# Fitting a Minibinder to the GajB ATP-Binding Domain

A surface that mixes hydrophobic side chains with charged and polar groups poses a chemical problem: a binder must cover the former while compensating the latter for any water it displaces. The target here, the UvrD-like helicase ATP-binding domain of the *Bacillus cereus* Gabija protein GajB, presented such a surface to a 69-residue helical minibinder.

Target sequence: MSREQIIKDGGNILVTAGAGSGKTTILVSKIEADLKENKTHYSIAAVTFTNKAAKEIEGRLGYSSRGNFIGTNDGFVESEIIRPFIKDAFGNDYPDNFTAEYFDNQFASYDKGLQVLKYQNILGTYSNPKKNFKFQLALDILKKSLVARQYIFSKYFKIFIDEYQDSDKDMHNLFMYLKDQLKIKLFIVGDPKQSIYIWRGAEPENFNGLIENSTDFNKYHLTSNFRCC

Starting binder: MSEYKKKLRKDFKKLLKEAGDDPELYAKLLEEITEKHIKKAGDKEFDYKEIFREVAREELKEFEKELKK

The predicted pose of the binder on its target:
């Protein structure tokens, strides 16, 4: 019942699902259904926390994954927003051939992060794990560049986001901007009970806030299904 | 292919000139040219999405440069 309703729902969707409830299966089924109905140039993005999870989704979609983004949250903002549009937003003296780096180039402030990018050709990270430089930069680029906004708007009709309970504040802000300002539909899946255990950088109150208070999402809950056939 | 891309670029340039920086008008005009060019691509064996993305990126960047003057 709920699975059929999710498949037919054309709006913003929030699915809460516990372990063993078929979370990845419904996400893949929804992607397949949306792509079958889509006779336009628009594509979807499916974003995960790990390359392994992304490869699983891509593998299940097979040929249907062609022309769509299937990858990590970091990969998405790096390849779709930052690299293509950093120069449009910040000028030609900023590199678009930077290397992503995690440990040797941590910093405390956004301005320092921009300096590291500009002068060292490194897209680095904050020393504070609750802050996400890549997502702050991606949002800043979208706000500063008409070409970035209009390109993303003209490419994606829906973004599928797995494990949303693990999103940090900066990830949440970017995805809400895409939904609210660029009118891109979101399909959000997560388990609010799991957010408690992977707290480092995650802000489960954002996901819980959507569950409790949002009127922009059609909300669904998946329970484990037992099937004999 | 080059004929399809040429026609798409011409239509996209016209779209940008008419829409300016108005996102609602951009979306409306985009739907119109998308419908037109998808129909043309349906008879051909090439990746219309990739061509559309290339044209859109190039023309949007050129348009933004003109706006910043």
């Amino acid at each position: 019942m709920s699975r059929e309703q999710i498949i037919k729902d054309g709006g913003n969707i929030l699915v809460t699902a516990g372990a063993g409830s078929g979370k990845t299966t419904i996400l893949v089924s929804k992607i397949e259904a949306d792509l079958k109905e889509n006779k336009t140039h628009y594509s979807i993005a499916a974003v995960t926390f790990t390359n392994k999870a992304a490869k699983e989704i891509e593998g299940r979609l097979g040929y249907s994954s062609r022309g769509n983004f299937i990858g990590t949250n970091d990969g998405f903002v790096e390849s779709e927003i930052i690299r293509p549009f950093i120069k449009d937003a910040f000028g030609n003296d900023y590199p678009d051939n930077f290397t992503a780096e995690y440990f040797d180039n941590q910093f405390a402030s956004y301005d320092k992060g921009l300096q590291v990018l500009k002068y060292q050709n490194i897209l680095g990270t904050y020393s504070n794990p609750k802050k996400n430089f890549k997502f702050q930069l991606a949002l800043d680029i979208l706000k500063k560049s008409l070409v970035a906004r209009q390109y993303i708007f003209s490419k994606y009709f829906k973004i599928f986001i797995d494990e949303y309970q693990d999103s940090d504040k900066d990830m949440h802000n970017l995805f809400m901007y895409l939904k609210d300002q660029l009118k891109i539909k979101l399909f959000i899946v997560g388990d609010p009970k799991q957010s408690i255990y992977i707290w480092r950088g995650a802000e489960p109150e954002n996901f819980n806030g959507l569950i409790e208070n949002s009127t922009d999402f059609n909300k669904y809950h998946l329970t484990s299904n037992f099937r004999c056939c | 292919m080059s004929e399809y891309k040429k026609k798409l670029r011409k239509d996209f340039k016209k779209l940008l000139k008419e829409a300016g920086d108005d996102p609602e008008l951009y979306a409306k005009l985009l739907e119109e040219i998308t419908e037109k060019h998808i129909k043309k691509a349906g008879d051909k064996e090439f990746d219309y999405k990739e061509i559309f993305r290339e044209v859109a990126r190039e023309e949007l960047k050129e348009f933004e440069k003109e706006l910043k003057k």

All structures were computed, and the effect of each substitution was inferred from the predicted interface rather than measured. Each candidate was compared with the parent sequence, the best design so far, and its substitutions were carried forward only where stated.

## 1. T34Y

Binder T34, in helix 2, lay against target T40 and H41 and hydrogen-bonded to the histidine. With T34Y, the predicted association seemed to hold. The tyrosine kept only the packing against H41, but binder E31 gained contacts with both target residues, perhaps compensating.

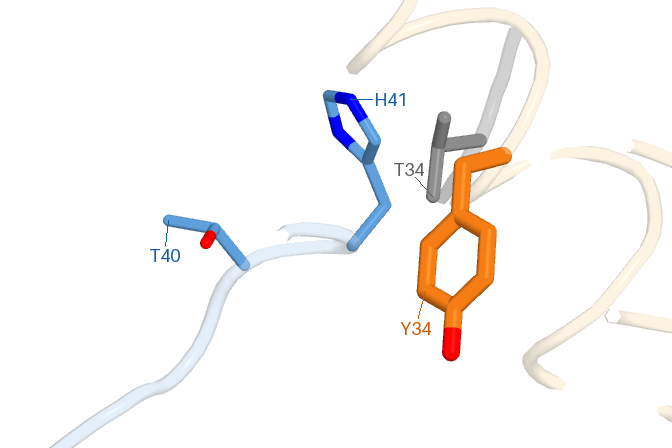
T34Y beside target T40 and H41, with the old binder overlaid on the new pose (old side chain gray, new orange, target residues blue). Only one of the repeated predictions is pictured each time, with dashes for its possible hydrogen bonds; the text goes by what most predictions agree on, which may be fewer bonds.

## 2. D21Q+I38Y

Both binder positions lay in loops, D21 touching target L146 and I38 touching target T40 and H41. By the model's reckoning, D21Q+I38Y bound far more weakly than the parent sequence. No reliable pose emerged, so contacts could not explain the loss or assign it to either substitution.

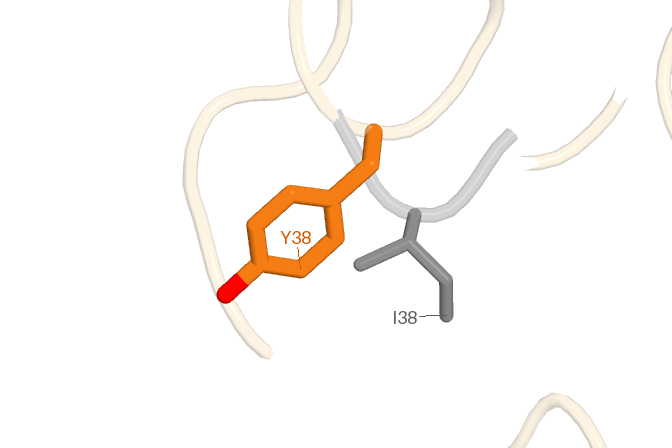
I38Y, with the old binder overlaid on the new pose and no target residue near enough to draw.

## 3. A27E+R53N

Binder A27, in helix 2, touched target F153. R53, in helix 3, hydrogen-bonded to target S43 and the G67 backbone and lay against Y151 and K155. The computed verdict on A27E+R53N was an improved binder, which became the parent sequence.

E27 kept the F153 contact and formed a salt bridge with target K183. N53 only grazed the target, but no longer placed a positive charge beside K155. Either electrostatic change could have supplied the gain.

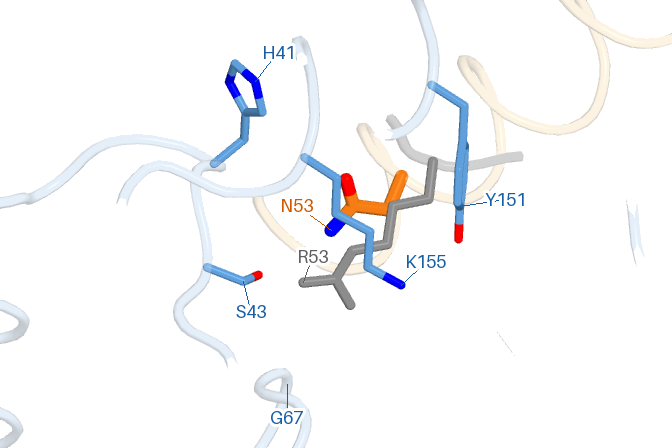
R53N among target H41, S43, G67, Y151 and K155.

## 4. Y26F

Binder Y26, in helix 2, rested on target Q150, F153 and S154 and hydrogen-bonded to the Q150 backbone. With Y26F, the modelled association seemed to improve, and this candidate became the parent sequence. Phenylalanine kept the packing without the hydrogen bond, suggesting that burying the hydroxyl had cost more than its bond repaid.

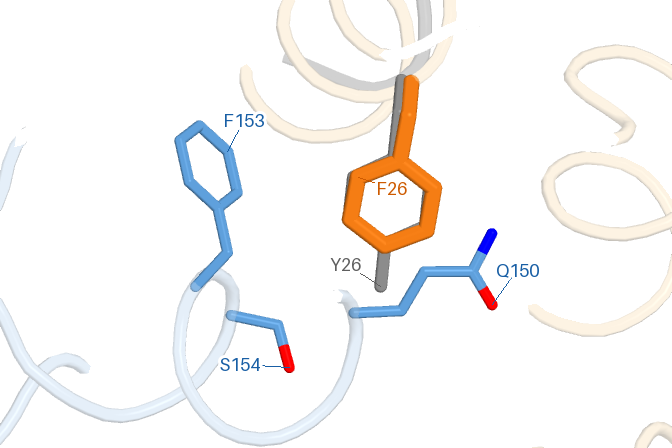
Y26F beside target Q150, F153 and S154.

## 5. E50D+R57Y

In binder helix 3, E50 had no persistent target contact and R57 merely brushed target Y151. The model rated E50D+R57Y about as good a binder as the parent sequence. D50 remained unengaged, while Y57 met target P84, F85 and Y151 and hydrogen-bonded to the P84 backbone. The added contact brought no evident benefit.

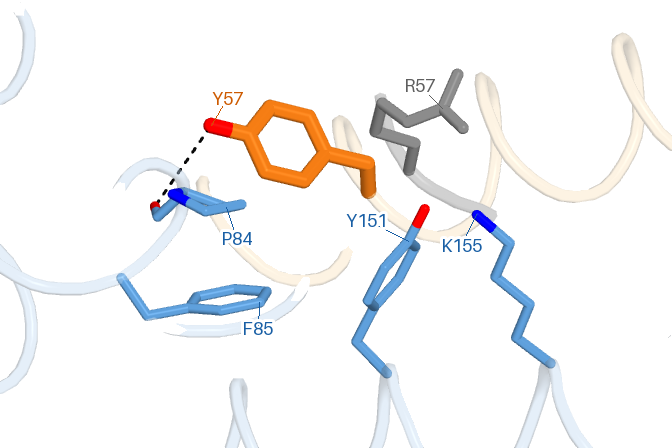
R57Y near target P84, F85, Y151 and K155.

## 6. R57Y

Here binder R57, with its light contact to target Y151, was replaced alone. For R57Y, the predicted verdict was an equivalent binder. The ring settled against target F85 and Y151, but binder F26 and K49 lost contacts, which may have offset the new packing.

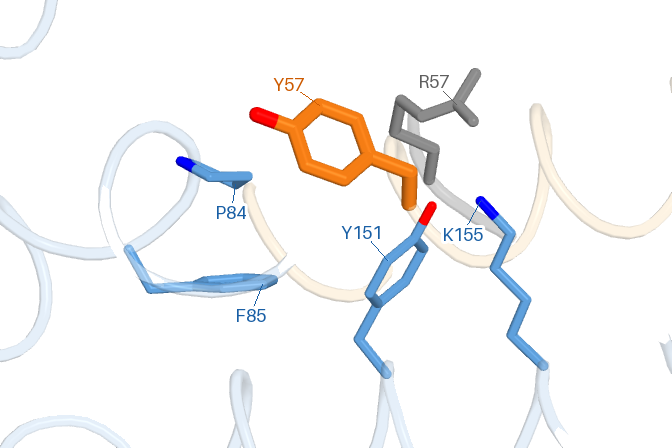
R57Y with target P84, F85, Y151 and K155.

## 7. K49F

Binder K49, in helix 3, ran along target H41, S43 and G67 and hydrogen-bonded to N68. With K49F, the predicted association seemed to deteriorate. The binder adopted a different pose, with F49 against target K39. A bulky, rigid ring probably fitted poorly among the largely polar loop residues that had accommodated lysine.

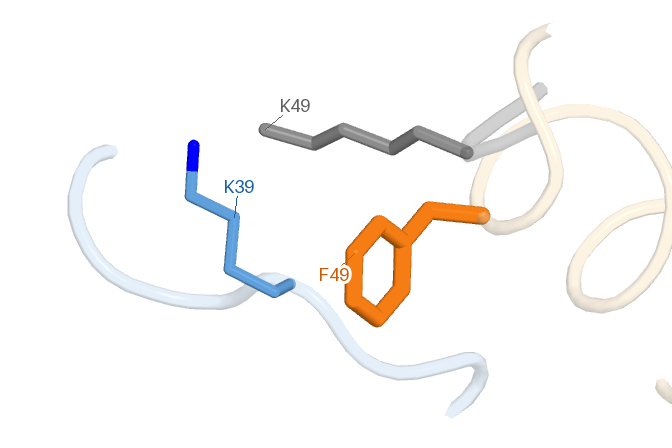
K49F beside target K39, with the old binder overlaid on the new pose.

## 8. L30N

Binder L30, in helix 2, nestled against target Y42, F153 and S154. L30N was computed to bind far more weakly than the parent sequence. Asparagine hydrogen-bonded to target H41 instead, and binder E27 lost both its packing and its salt bridge. A small polar amide apparently could not replace leucine against the aromatic rings.

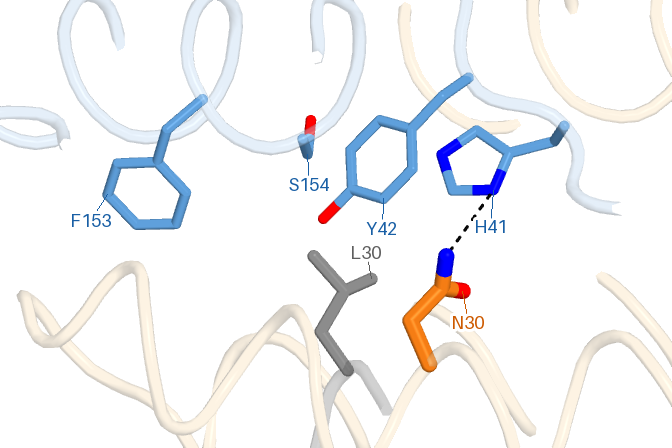
L30N among target H41, Y42, F153 and S154.

## 9. N53T+K61N

In helix 3 of the parent sequence, N53 hydrogen-bonded to the target H41 backbone and K61 grazed target P84. The modelled verdict on N53T+K61N was a severely impaired binder. T53 only skimmed target K155, N61 skimmed target F85, and binder E27 lost its salt bridge. Both new residues are modest helix formers and may have unsettled helix 3, but their effects were not separated.

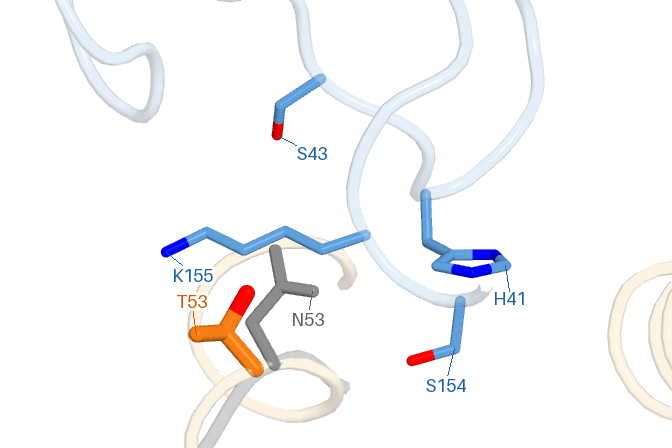
N53T near target H41, S43, S154 and K155.

## 10. F26T+L67I

Binder F26 covered target Q150, F153 and S154, while L67, late in helix 3, brushed target L146 and V147. With F26T+L67I, the computed association seemed to deteriorate sharply. T26 no longer reached Q150, I67 made no lasting contact, and binder E27 and L30 left target F153. Loss of the ring was a plausible cause, although L67I may have contributed.

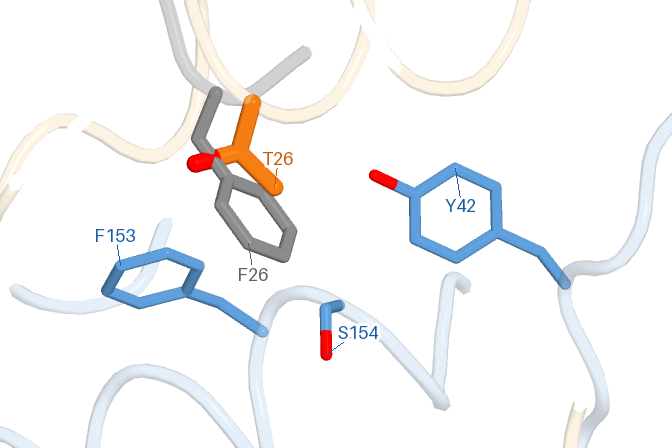
F26T near target Y42, F153 and S154, with the old binder overlaid on the new pose.

## 11. E45D+R57Y

Binder E45, in a loop, had no stable target contact, and R57 lightly touched target Y151. By the model's reckoning, E45D+R57Y was a slightly stronger binder, and it became the parent sequence. Y57 lay against target P84, F85 and Y151, while D45 remained unengaged. Since R57Y alone had been neutral, the contacts did not clearly explain this small gain.

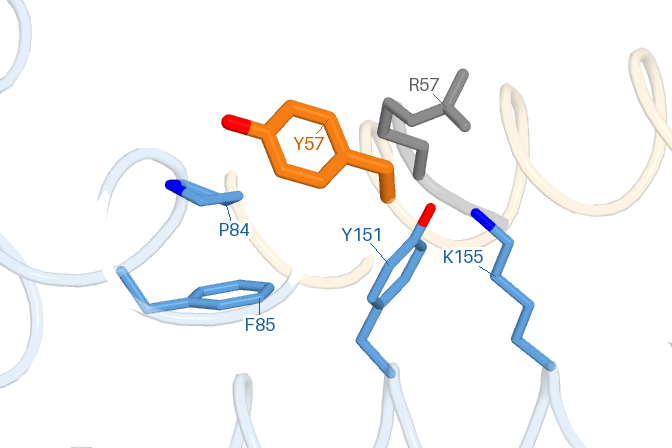
R57Y alongside target P84, F85, Y151 and K155.

## 12. L60F

Binder L60, in helix 3, sat against target V147, Q150 and Y151. The predicted verdict on L60F was an equivalent binder. Phenylalanine kept these partners and also reached target S154, suggesting that the site had room for a larger hydrophobic group but that leucine sufficed.

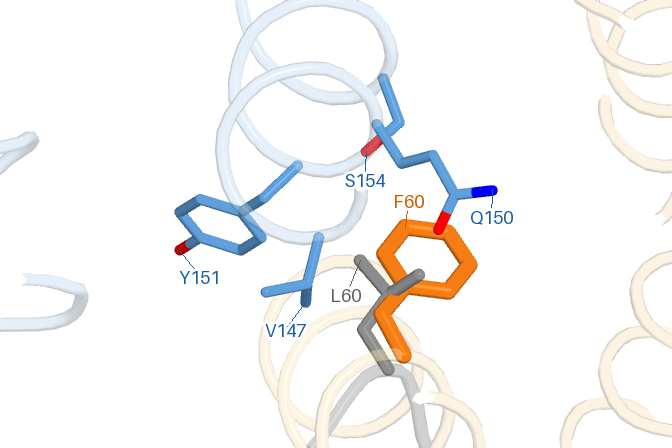
L60F against target V147, Q150, Y151 and S154.

## 13. F26T+F46E

Binder F26 now rested on target Q150 and F153, whereas F46, in helix 3, had no consistent target partner. The model made F26T+F46E a far weaker binder than the parent sequence and could not place it reliably. The recurrence of F26T cast suspicion on that substitution, although a new charge at position 46 might also have disturbed the binder's fold.

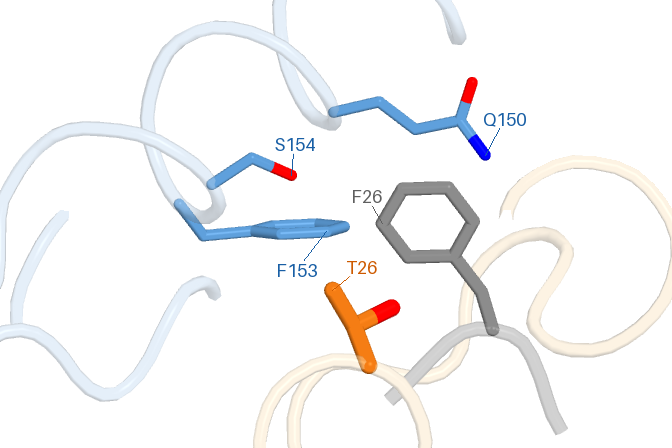
F26T with target Q150, F153 and S154.

## 14. F26Y+L60K

Binder F26 and L60 both touched target Q150, the former also meeting F153 and the latter V147 and Y151. With F26Y+L60K, the predicted association seemed to deteriorate greatly, and no dependable pose remained. F26Y reversed an earlier gain, and lysine probably suited leucine's largely nonpolar site poorly, but the share of each was unknown.

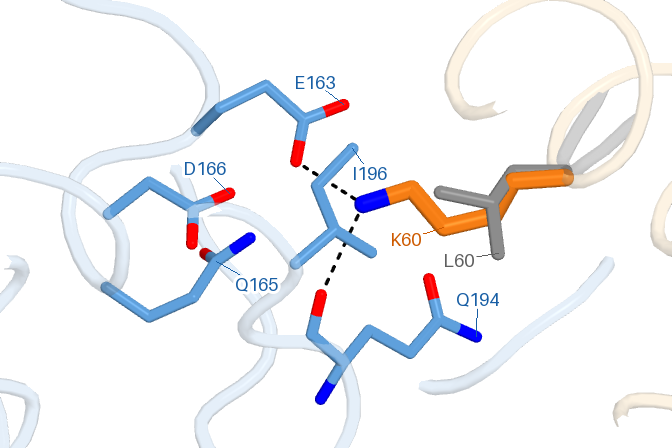
L60K near target E163, Q165, D166, Q194 and I196, with the old binder overlaid on the new pose.

## 15. E27Q+F52Y

Binder E27 touched target F153 and paired with K183, while F52, in helix 3, leaned on target H41. The computed verdict on E27Q+F52Y was a greatly impaired binder. Q27 kept the packing but lost the salt bridge, and Y52 added hydrogen bonds to target S154. The missing charge, the cost of burying a hydroxyl, or both could have been responsible.

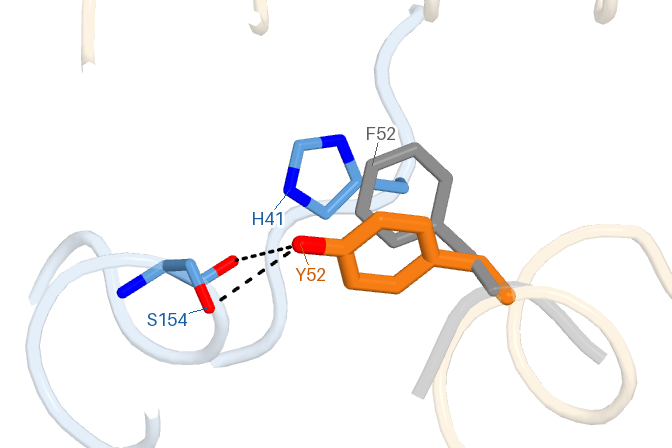
F52Y beside target H41 and S154.

## 16. T34D+F46P

Binder T34 contacted target T40 and H41, and F46 had no regular target contact. With T34D+F46P, the modelled association seemed to weaken. D34 nevertheless added hydrogen bonds to H41, and P46 grazed target Y63 and R66. These contacts did not explain the decline, though either substitution might have destabilized its helix.

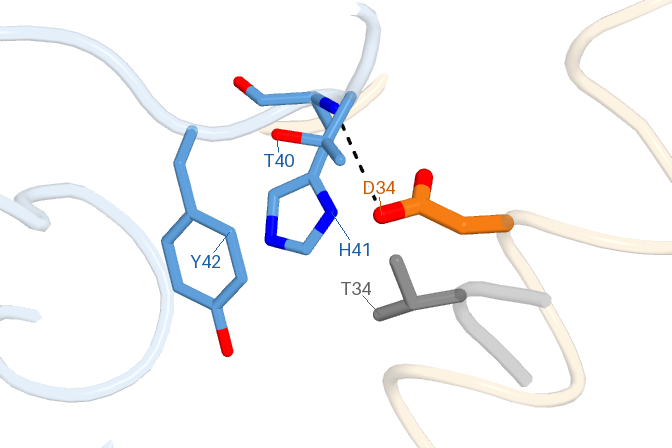
T34D beside target T40, H41 and Y42.

## 17. G20Y+L60V

Binder G20, in a loop, skimmed target L146 and Q150, while L60 engaged target V147, Q150 and Y151. G20Y+L60V was predicted to bind far more weakly than the parent sequence. Y20 lay against L146 and hydrogen-bonded through its backbone to Q150. V60 touched target F85 and V147 but lost Q150 and Y151. Valine may have been too short, or the loop may have needed glycine's flexibility.

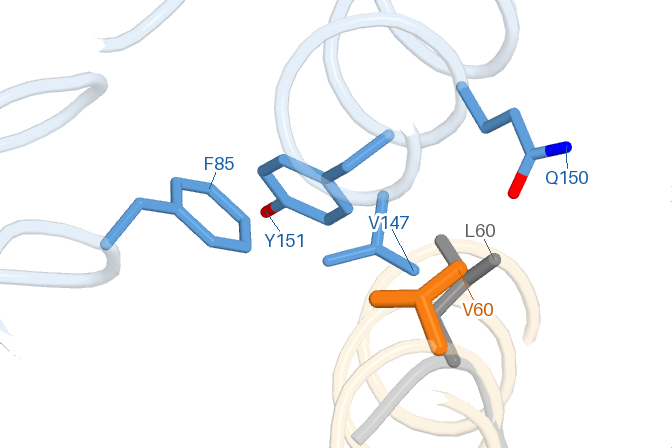
L60V near target F85, V147, Q150 and Y151.

## 18. K49V

Binder K49 lay along target H41 and G67 and hydrogen-bonded to N68 and the Y42 backbone. For K49V, the modelled verdict was an equivalent binder. Valine kept only the packing, while binder K44 took over the Y42 bond and binder D43 paired with target K39. Lysine thus appeared dispensable, with compact valine fitting where phenylalanine had not.

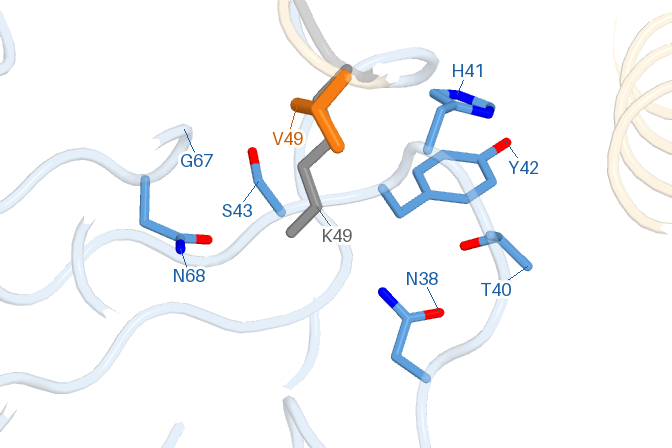
K49V among target H41, Y42, S43, G67 and N68.

## 19. N53D+E64I

In binder helix 3, N53 touched target K155, and E64 touched target V147 near the like-charged D88. With N53D+E64I, the predicted association seemed to hold. D53 made only glancing contacts, and I64 met both D88 and V147. Any relief of repulsion may have been offset by the loss of the salt bridge between binder K61 and target D88.

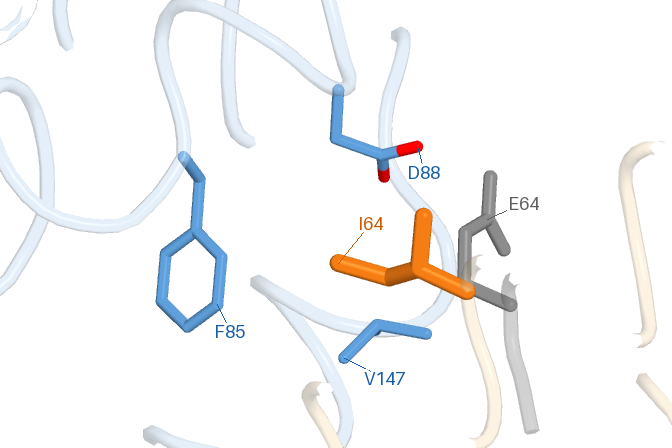
E64I beside target F85, D88 and V147.

## The final design and the preferences of the site

The best design was candidate 11, which carried Y26F+A27E+E45D+R53N+R57Y. It was predicted to bind far better than the starting binder, through a confidently modelled interface.

Final binder: MSEYKKKLRKDFKKLLKEAGDDPELFEKLLEEITEKHIKKAGDKDFDYKEIFNEVAYEELKEFEKELKK

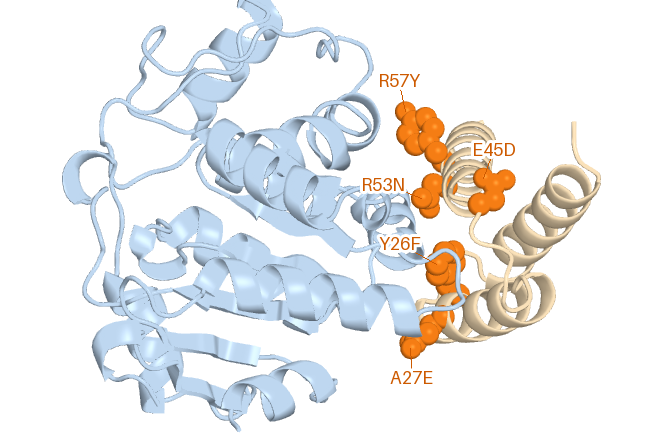
The final complex, with the target pale blue, the binder pale orange and side chains that differ from the start as orange spheres.

The predictions favored hydrophobic coverage of the target helix bearing V147, Q150, Y151 and F153. On the binder, this meant phenylalanine over tyrosine at position 26, leucine at 30, and leucine or phenylalanine at 60. They also favored complementary charges nearby, with glutamate at 27 facing target K183 and a short neutral or acidic residue at 53 beside target K155, although that evidence came from paired substitutions.

Binder T34, Y48, K49 and F52 surrounded target H41, and binder K61 paired with target D88. The predictions tolerated tyrosine at binder position 34 and valine at 49, while tyrosine at 57 offered at most a slight benefit.

The clearest binder residues to avoid were asparagine at 30 and phenylalanine at 49. Paired substitutions also argued, less directly, against threonine at 26 and lysine or valine at 60. Overall, the predictions favored well-fitted nonpolar packing and matched charges over additional hydrogen bonds.